The target is Stage V sporulation protein K from Lysinibacillus.

Target sequence: MTHNYEEKELFYPHGIVMYRGGVKKNVSSYDIYDGMGTIFDQEGELLFEVEFVNHMKQGNGIMYLKGQIIYQGEFIQNKKQGNGILYKDGTTVLFSMKATCFV

Starting binder sequence: SDEELEAFYASQLKPLKALLKKGKKSGVSGKETVKRFLASPDVQKAIRAEARRASGGDEEEAIAEWADIFSQLRYRAFDVAAKLQ

Computed backbone of the complex, before any changes:
């Protein structure tokens, strides 16, 4: 259920973008991550491209570090969980995941 | 762990409640109080320490943990401010 949905950029206190994507507002008018969103680290580097539901990573996404994909697959309540591919050492290392043990 | 992260959030939100009450009496909005709280050196230092703990000292994982912890704390801080208004 959407409530005052829009696309926004949100910033860290030091002025670097922290989030770009869908938000909705609750009755208290603060932004809640919802829909497709992108998260950046403190230096402005890409960390996540992922689906959000009520401020939780929930659905499919990609996690990056130092410009490299380290995980692509499902997130459940912010955690790498379900089906996905874990990458190692800047190369493709395929581990099919169905639980939380490797993610 | 989830339990340790919840304890961290609670520990940071407790002094925030006092700051919100003080700010209300001084005419400072809840949103502004939250912004100052999140920007404060003490809170920033606490987030860095918790991110290193949560990542087991792995510097690259700590970067991602920091972003997640900051975002979650920001979300909860605004929620606390809204409930006290």

All structures here, and all effects on binding, are computed rather than measured.

Step 1. With methionine in place of the binder's Phe70 and isoleucine in place of its Phe78, both in helix 4, is the predicted binder better, worse or equivalent?

Result: Worse. Phe70 lies against the target's Tyr12, Pro13 and Met18, and methionine loses Met18. Isoleucine still meets the target's Tyr30. A broad ring may fill the site at 70 better, though either edit could be responsible. The starting design remains the best design so far.

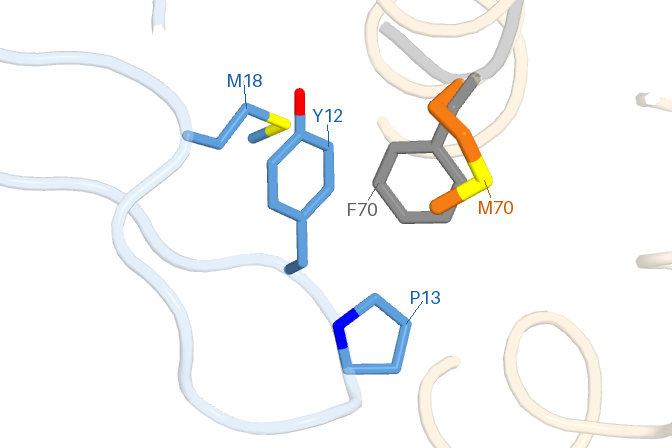
Methionine in place of Phe70 near Tyr12, Pro13 and Met18, with the old side chain gray, the new one orange and target residues blue. The close-ups each come from a single predicted structure, whose polar contacts are dashed; the discussion ignores those that don't recur across predictions.

Step 2. What verdict would you give valine in place of Glu61, tyrosine in place of Ala64 and histidine in place of Phe70, all in helix 4?

Result: Very unfavourable; predicted binding drops sharply. Tyrosine spreads over the target's Leu47, Phe48, Met63, Leu65 and Ile70 and hydrogen-bonds to its backbone. However, histidine loses the target's Met18, and valine gives up glutamate's faint contacts. Extra contact evidently need not improve the fit.

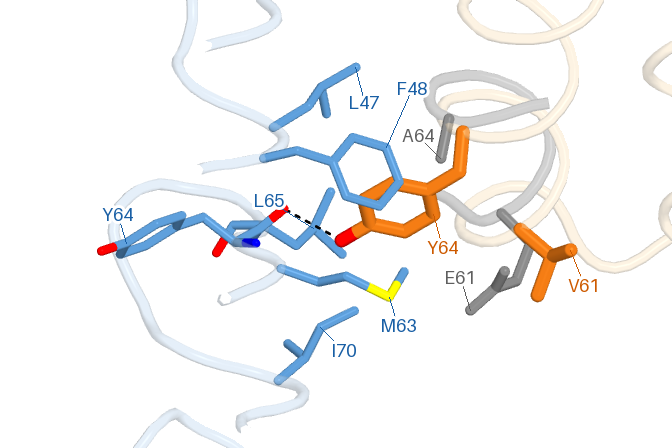
Tyrosine at 64 and valine at 61, with target Leu47, Phe48, Met63 and Leu65.

Step 3. Does valine in place of Leu38 (helix 2), with tryptophan in place of Gln44 (helix 3), raise, lower or preserve predicted binding?

Result: Preserves it. Valine, like leucine, only grazes the target's Pro13. Tryptophan settles against the target's Pro13 and His14 without evident benefit, so neither edit is kept.

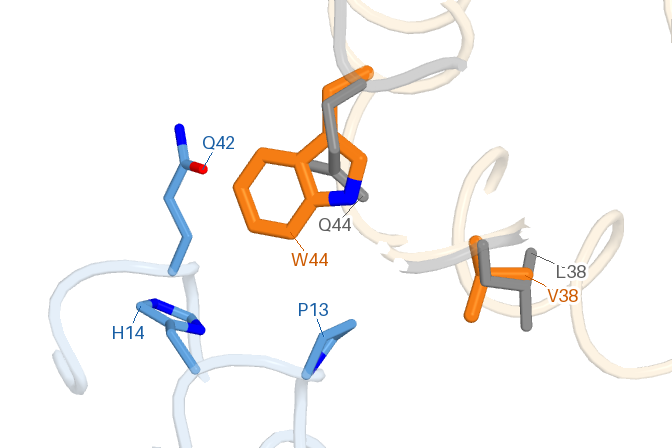
Tryptophan at 44 and valine at 38, with target Pro13, His14 and Gln42.

Step 4. Helix 4 takes leucine in place of Tyr75, leucine in place of Phe78 and glutamate in place of Asp79. Which bin fits the prediction: stronger binder, weaker binder or no change?

Result: Stronger binder. Leu75 keeps the target's Ile32 and His55 but leaves its Tyr30, which Leu78 still covers. Glu79 forfeits aspartate's hydrogen bond to that tyrosine. Elsewhere, the binder's Ile63 and Ala64 gain packing on the target's Leu47 and Met63, so smaller side chains may let the helix seat differently. All three edits carry forward into the best design so far.

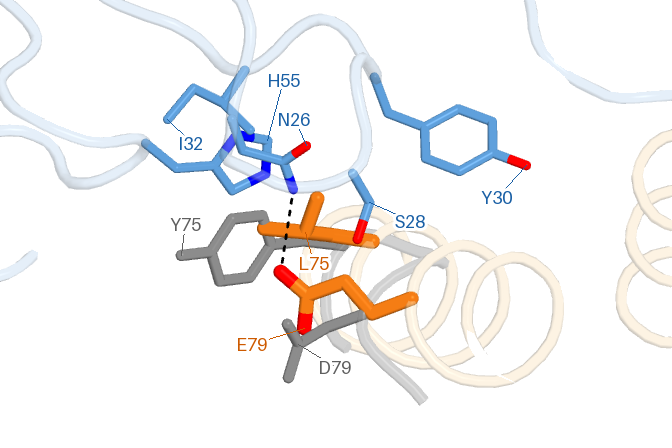
Leucine at 75 and glutamate at 79, with target Tyr30, Ile32 and His55.

Step 5. Evaluate tyrosine in place of Lys35 (helix 2), valine in place of Glu61 and histidine in place of Leu75: better, worse or equivalent?

Result: A much worse predicted binder. Tyrosine loses lysine's contact with the target's Pro13, and valine cannot maintain the salt bridge Glu61 now makes with the target's Lys80. Histidine keeps leucine's partners, but the binder's Ile63 and Ala64 lose nonpolar packing.

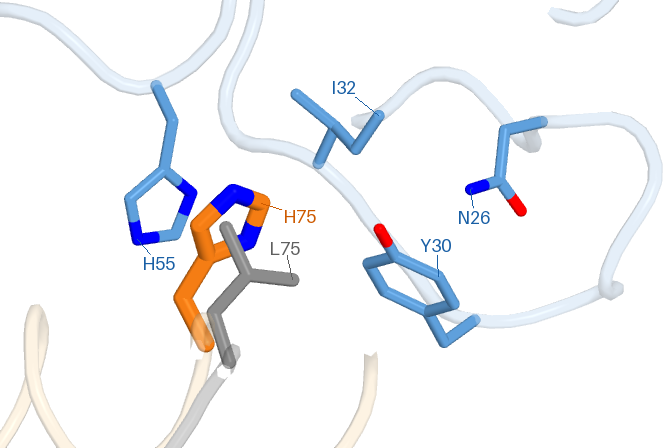
Histidine in place of Leu75, with target Tyr30, Ile32 and His55.

Step 6. What is your verdict on glutamate in place of Gln44 and, in helix 4, arginine in place of Ile63 and leucine in place of Ala67?

Result: Unfavourable; predicted binding goes down. Arginine trades packing on the target's Leu47 for a salt bridge to its Asp41, while leucine reaches the target's Tyr12 and Leu47. Position 44 stays peripheral. A charge beside the target's nonpolar strand residues may be costly, or leucine may crowd them.

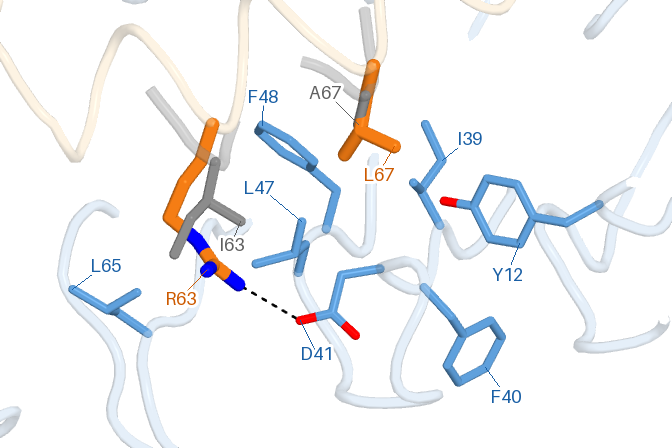
Arginine at 63 and leucine at 67, with target Tyr12, Asp41, Leu47 and Leu65.

Step 7. Does methionine in place of Gln72, with glycine in place of Ala82, both in helix 4, raise, lower or preserve predicted binding?

Result: Raises it. Glutamine only brushes the target's His55, whereas methionine packs against it, as suits a flexible nonpolar chain beside a ring. Glycine gives up alanine's contact with the target's Tyr30. Methionine is the plausible contributor, but the edits are not separated. Both enter the best design so far.

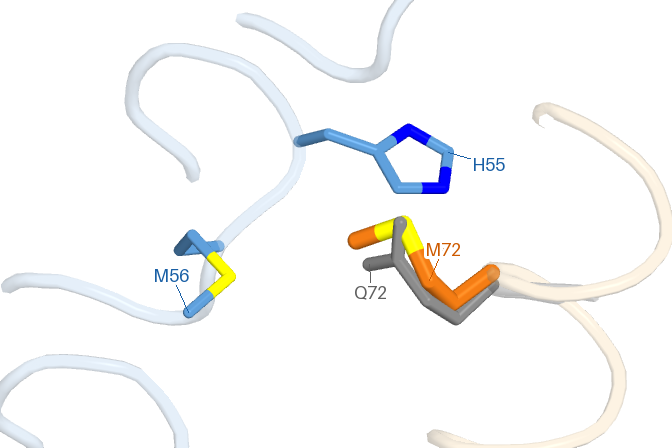
Methionine in place of Gln72, with target His55 and Met56.

Step 8. Consider threonine in place of Asp42 (helix 3), with tyrosine in place of Trp66 and glycine in place of Ser71 (helix 4). Is the predicted binder stronger, weaker or unchanged?

Result: No appreciable change. Tyrosine holds the target's Gln42 but loses its Tyr12, and glycine loosens serine's contact with the target's Tyr33. Binder position 42 has no lasting contact either way. The losses seem tolerable, but the edits are not kept.

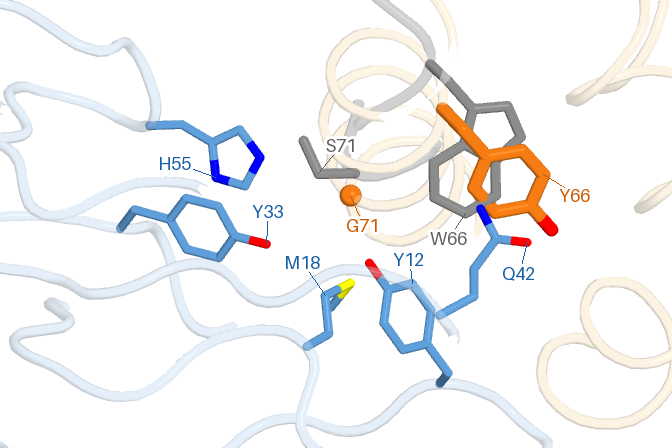
Glycine at 71 and tyrosine at 66, with target Tyr12, Tyr33 and Gln42.

Step 9. Evaluate alanine in place of Ser55 (helix 3) and glutamate in place of the terminal Gln85: better, worse or equivalent?

Result: Equivalent in predicted binding. Neither position engages the target before or after, which probably explains the indifference. The best design so far stands.

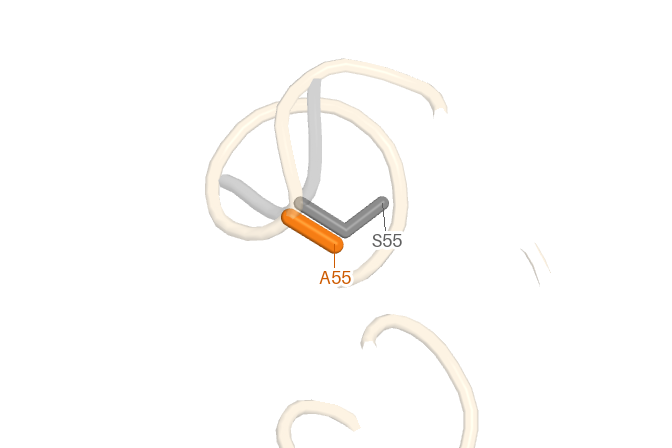
Alanine in place of Ser55, with no target residue near enough to draw.

Step 10. What verdict would you give valine in place of Ala18 (helix 1), phenylalanine in place of Trp66 and tyrosine in place of Leu75?

Result: Very unfavourable; modelled binding falls steeply. Valine stays clear of the target. Phenylalanine loses the target's Tyr12, but so does the tolerated tyrosine of step 8. Suspicion therefore falls on Tyr75, which adds contact with the target's Ile32 but may shift the helix: the binder's Glu60 leaves the target's Leu65 and Ile70.

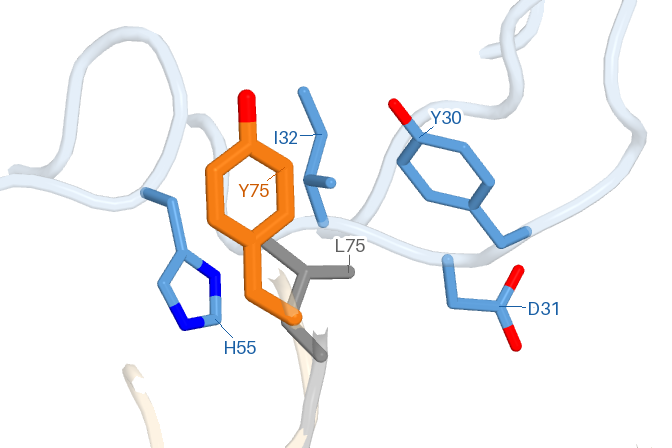
Tyrosine in place of Leu75, with target Tyr30, Ile32 and His55.

Step 11. Helix 4 takes leucine in place of Glu65, tyrosine in place of Ser71 and asparagine in place of Glu79. Does this raise, lower or preserve predicted binding?

Result: Lowers it greatly. Leucine removes a salt bridge to the target's Lys79, and asparagine loses the packing that Glu79 now makes on the target's Tyr30. Tyrosine touches the target's His55 as well as Tyr33, but may be too large for serine's space.

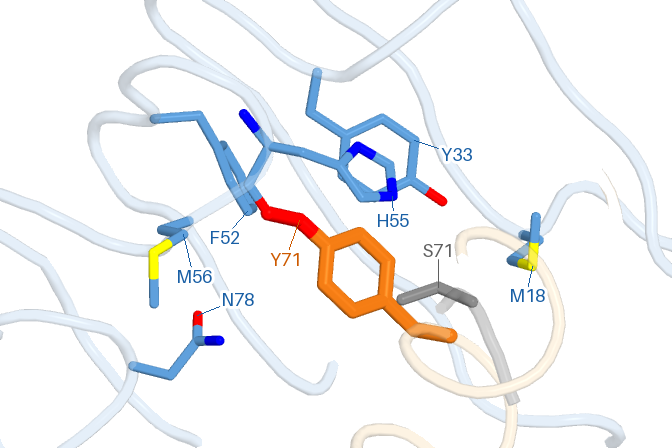
Tyrosine in place of Ser71, with target Met18, Tyr33 and His55.

Step 12. Sort phenylalanine in place of Ala64, leucine in place of Trp66 and tryptophan in place of Ser71: stronger, weaker or no change?

Result: A far weaker predicted binder. Phenylalanine extends beyond the target's Phe48 and Met63 to neighbouring residues, and tryptophan reaches past its Tyr33 to Phe52, His55 and Asn78. Leucine loses Trp66's contacts, and the binder's Glu65 loses its salt bridge. Large rings at 64 and 71 may prop the helix away from its usual seat.

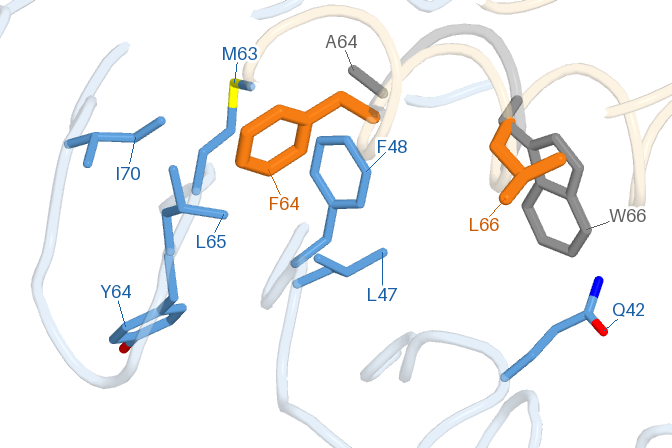
Phenylalanine at 64 and leucine at 66, with target Gln42, Phe48 and Met63.

Step 13. Evaluate phenylalanine in place of Leu38, aspartate in place of Glu60 (helix 4) and alanine in place of Glu61: better, worse or equivalent?

Result: A worse predicted binder. The shorter aspartate pairs with the target's Lys66 instead of lying on its Leu65 and Ile70. Alanine loses the bridge to the target's Lys80, and phenylalanine only skims its Pro13. The new charge pair apparently does not repay the losses.

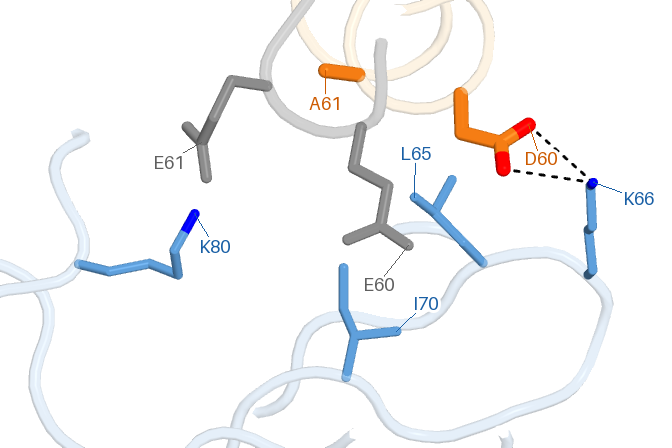
Aspartate at 60 and alanine at 61, with target Leu65, Lys66, Ile70 and Lys80.

Step 14. What is your verdict on lysine in place of Leu38 and threonine in place of Gln44?

Result: Very unfavourable; predicted binding goes far down. Lysine, like leucine, hardly meets the target's Pro13, and threonine loses only a glancing contact with its Gln42. Some packing disappears elsewhere, but the same losses are tolerated in step 8, so the contacts do not explain this outcome.

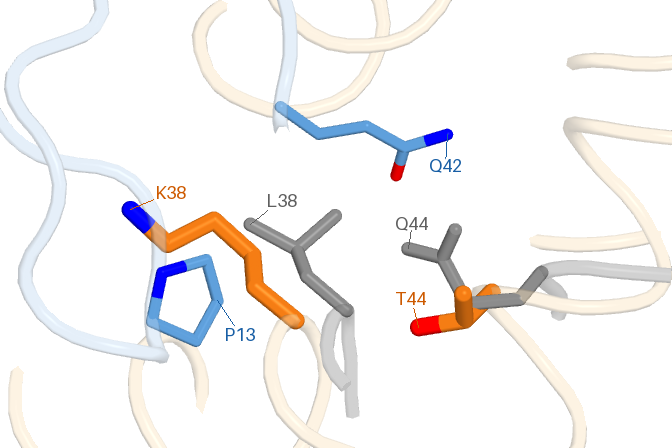
Lysine at 38 and threonine at 44, with target Pro13 and Gln42.

Step 15. Does serine in place of both Glu61 and Ala64 raise, lower or preserve predicted binding?

Result: Lowers it. Ser61 has no charge to pair with the target's Lys80. Ser64 keeps alanine's contacts with the target's Phe48 and Met63, but brings a hydroxyl to a nonpolar surface. Either could account for the decline.

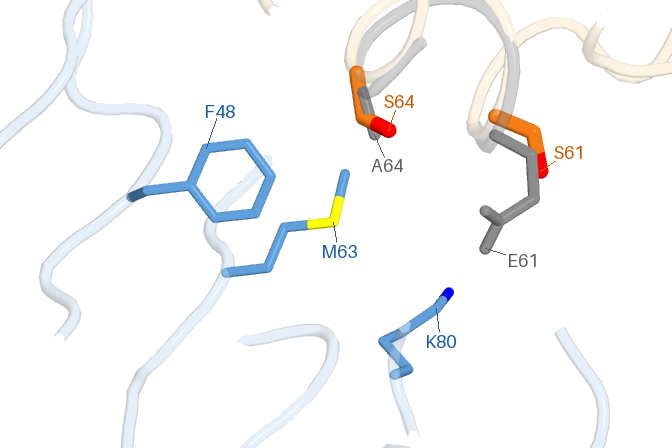
Serines at 64 and 61, with target Phe48, Met63 and Lys80.

Step 16. Sort glutamine in place of Met72, tyrosine in place of Leu75 and aspartate in place of Glu79: stronger, weaker or no change?

Result: A much weaker predicted binder. These edits restore starting residues. Glutamine loosens the hold on the target's His55, tyrosine again spans its Tyr30, Ile32 and His55, and aspartate keeps Tyr30. Farther along the helix, the binder's Glu60, Ala64 and Glu65 lose contacts, again suggesting altered seating.

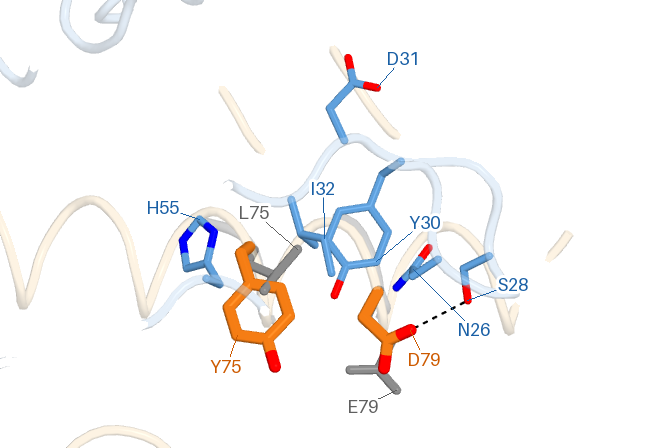
Tyrosine at 75 and aspartate at 79, with target Tyr30, Ile32 and His55.

Step 17. Evaluate arginine in place of Glu61, asparagine in place of Glu65 and aspartate in place of Arg74, all in helix 4: better, worse or equivalent?

Result: A far worse predicted binder. The salt bridges to the target's Lys80 and Lys79 from positions 61 and 65 vanish, and arginine probably repels those lysines. Short aspartate scarcely reaches the target's Met18, on which Arg74's long chain rests.

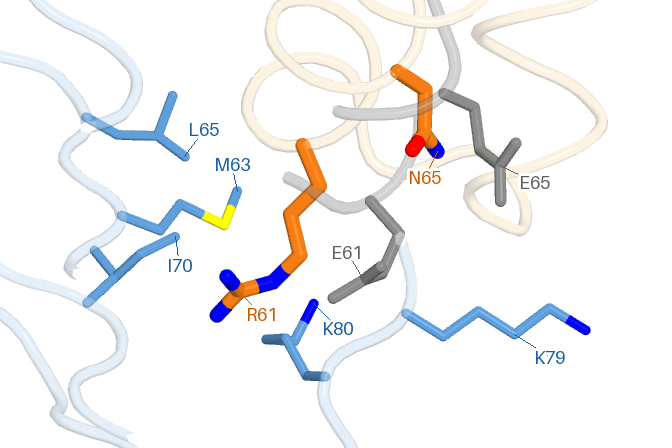
Arginine at 61 and asparagine at 65, with target Lys79 and Lys80.

Step 18. What verdict would you give valine in place of Thr33 (helix 2) and aspartate in place of Glu79?

Result: Neutral; predicted binding is flat. Binder position 33 stays off the interface, and aspartate exchanges packing on the target's Tyr30 for a hydrogen bond to its Ser28. Either acid seems acceptable, which points to positions 72 and 75 for the drop in step 16. Neither edit is kept.

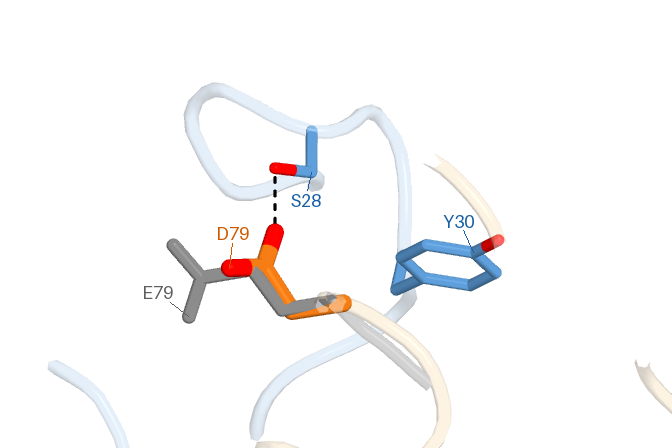
Aspartate in place of Glu79, with target Ser28 and Tyr30.

The best design overall comes from step 7 and carries Met72, Leu75, Leu78, Glu79 and Gly82. It is predicted to bind better than the start, with a confidently modelled interface.

Final binder sequence: SDEELEAFYASQLKPLKALLKKGKKSGVSGKETVKRFLASPDVQKAIRAEARRASGGDEEEAIAEWADIFSMLRLRALEVAGKLQ

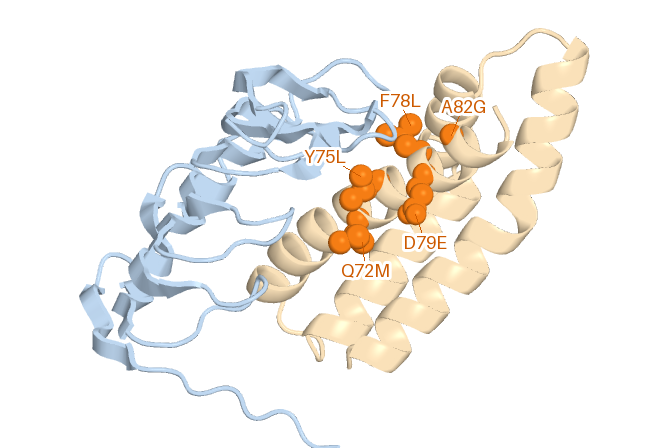
The whole final complex, with the target pale blue, the binder pale orange and side chains that differ from the start as orange spheres.

The predictions favor an interface carried by helix 4, though grouped edits leave individual preferences uncertain. Against the target's nonpolar strand residues Leu47, Phe48, Met63 and Leu65, they favor Ile63 and a small Ala64. The binder's Trp66 and Phe70 supply rings beside the target's Tyr12, with tyrosine tolerated at 66, and Arg74 rests on the target's Met18. Nonpolar Met72 and Leu75 suit the target's His55. The acids Glu61, Glu65 and Asp68 pair with the target's loop lysines 80, 79 and 57, and either acid serves at binder position 79.

The predictions argue against large rings at binder positions 64 and 71, a ring at 75, and loss of the glutamates at 61 and 65, even when the design gains contacts in exchange.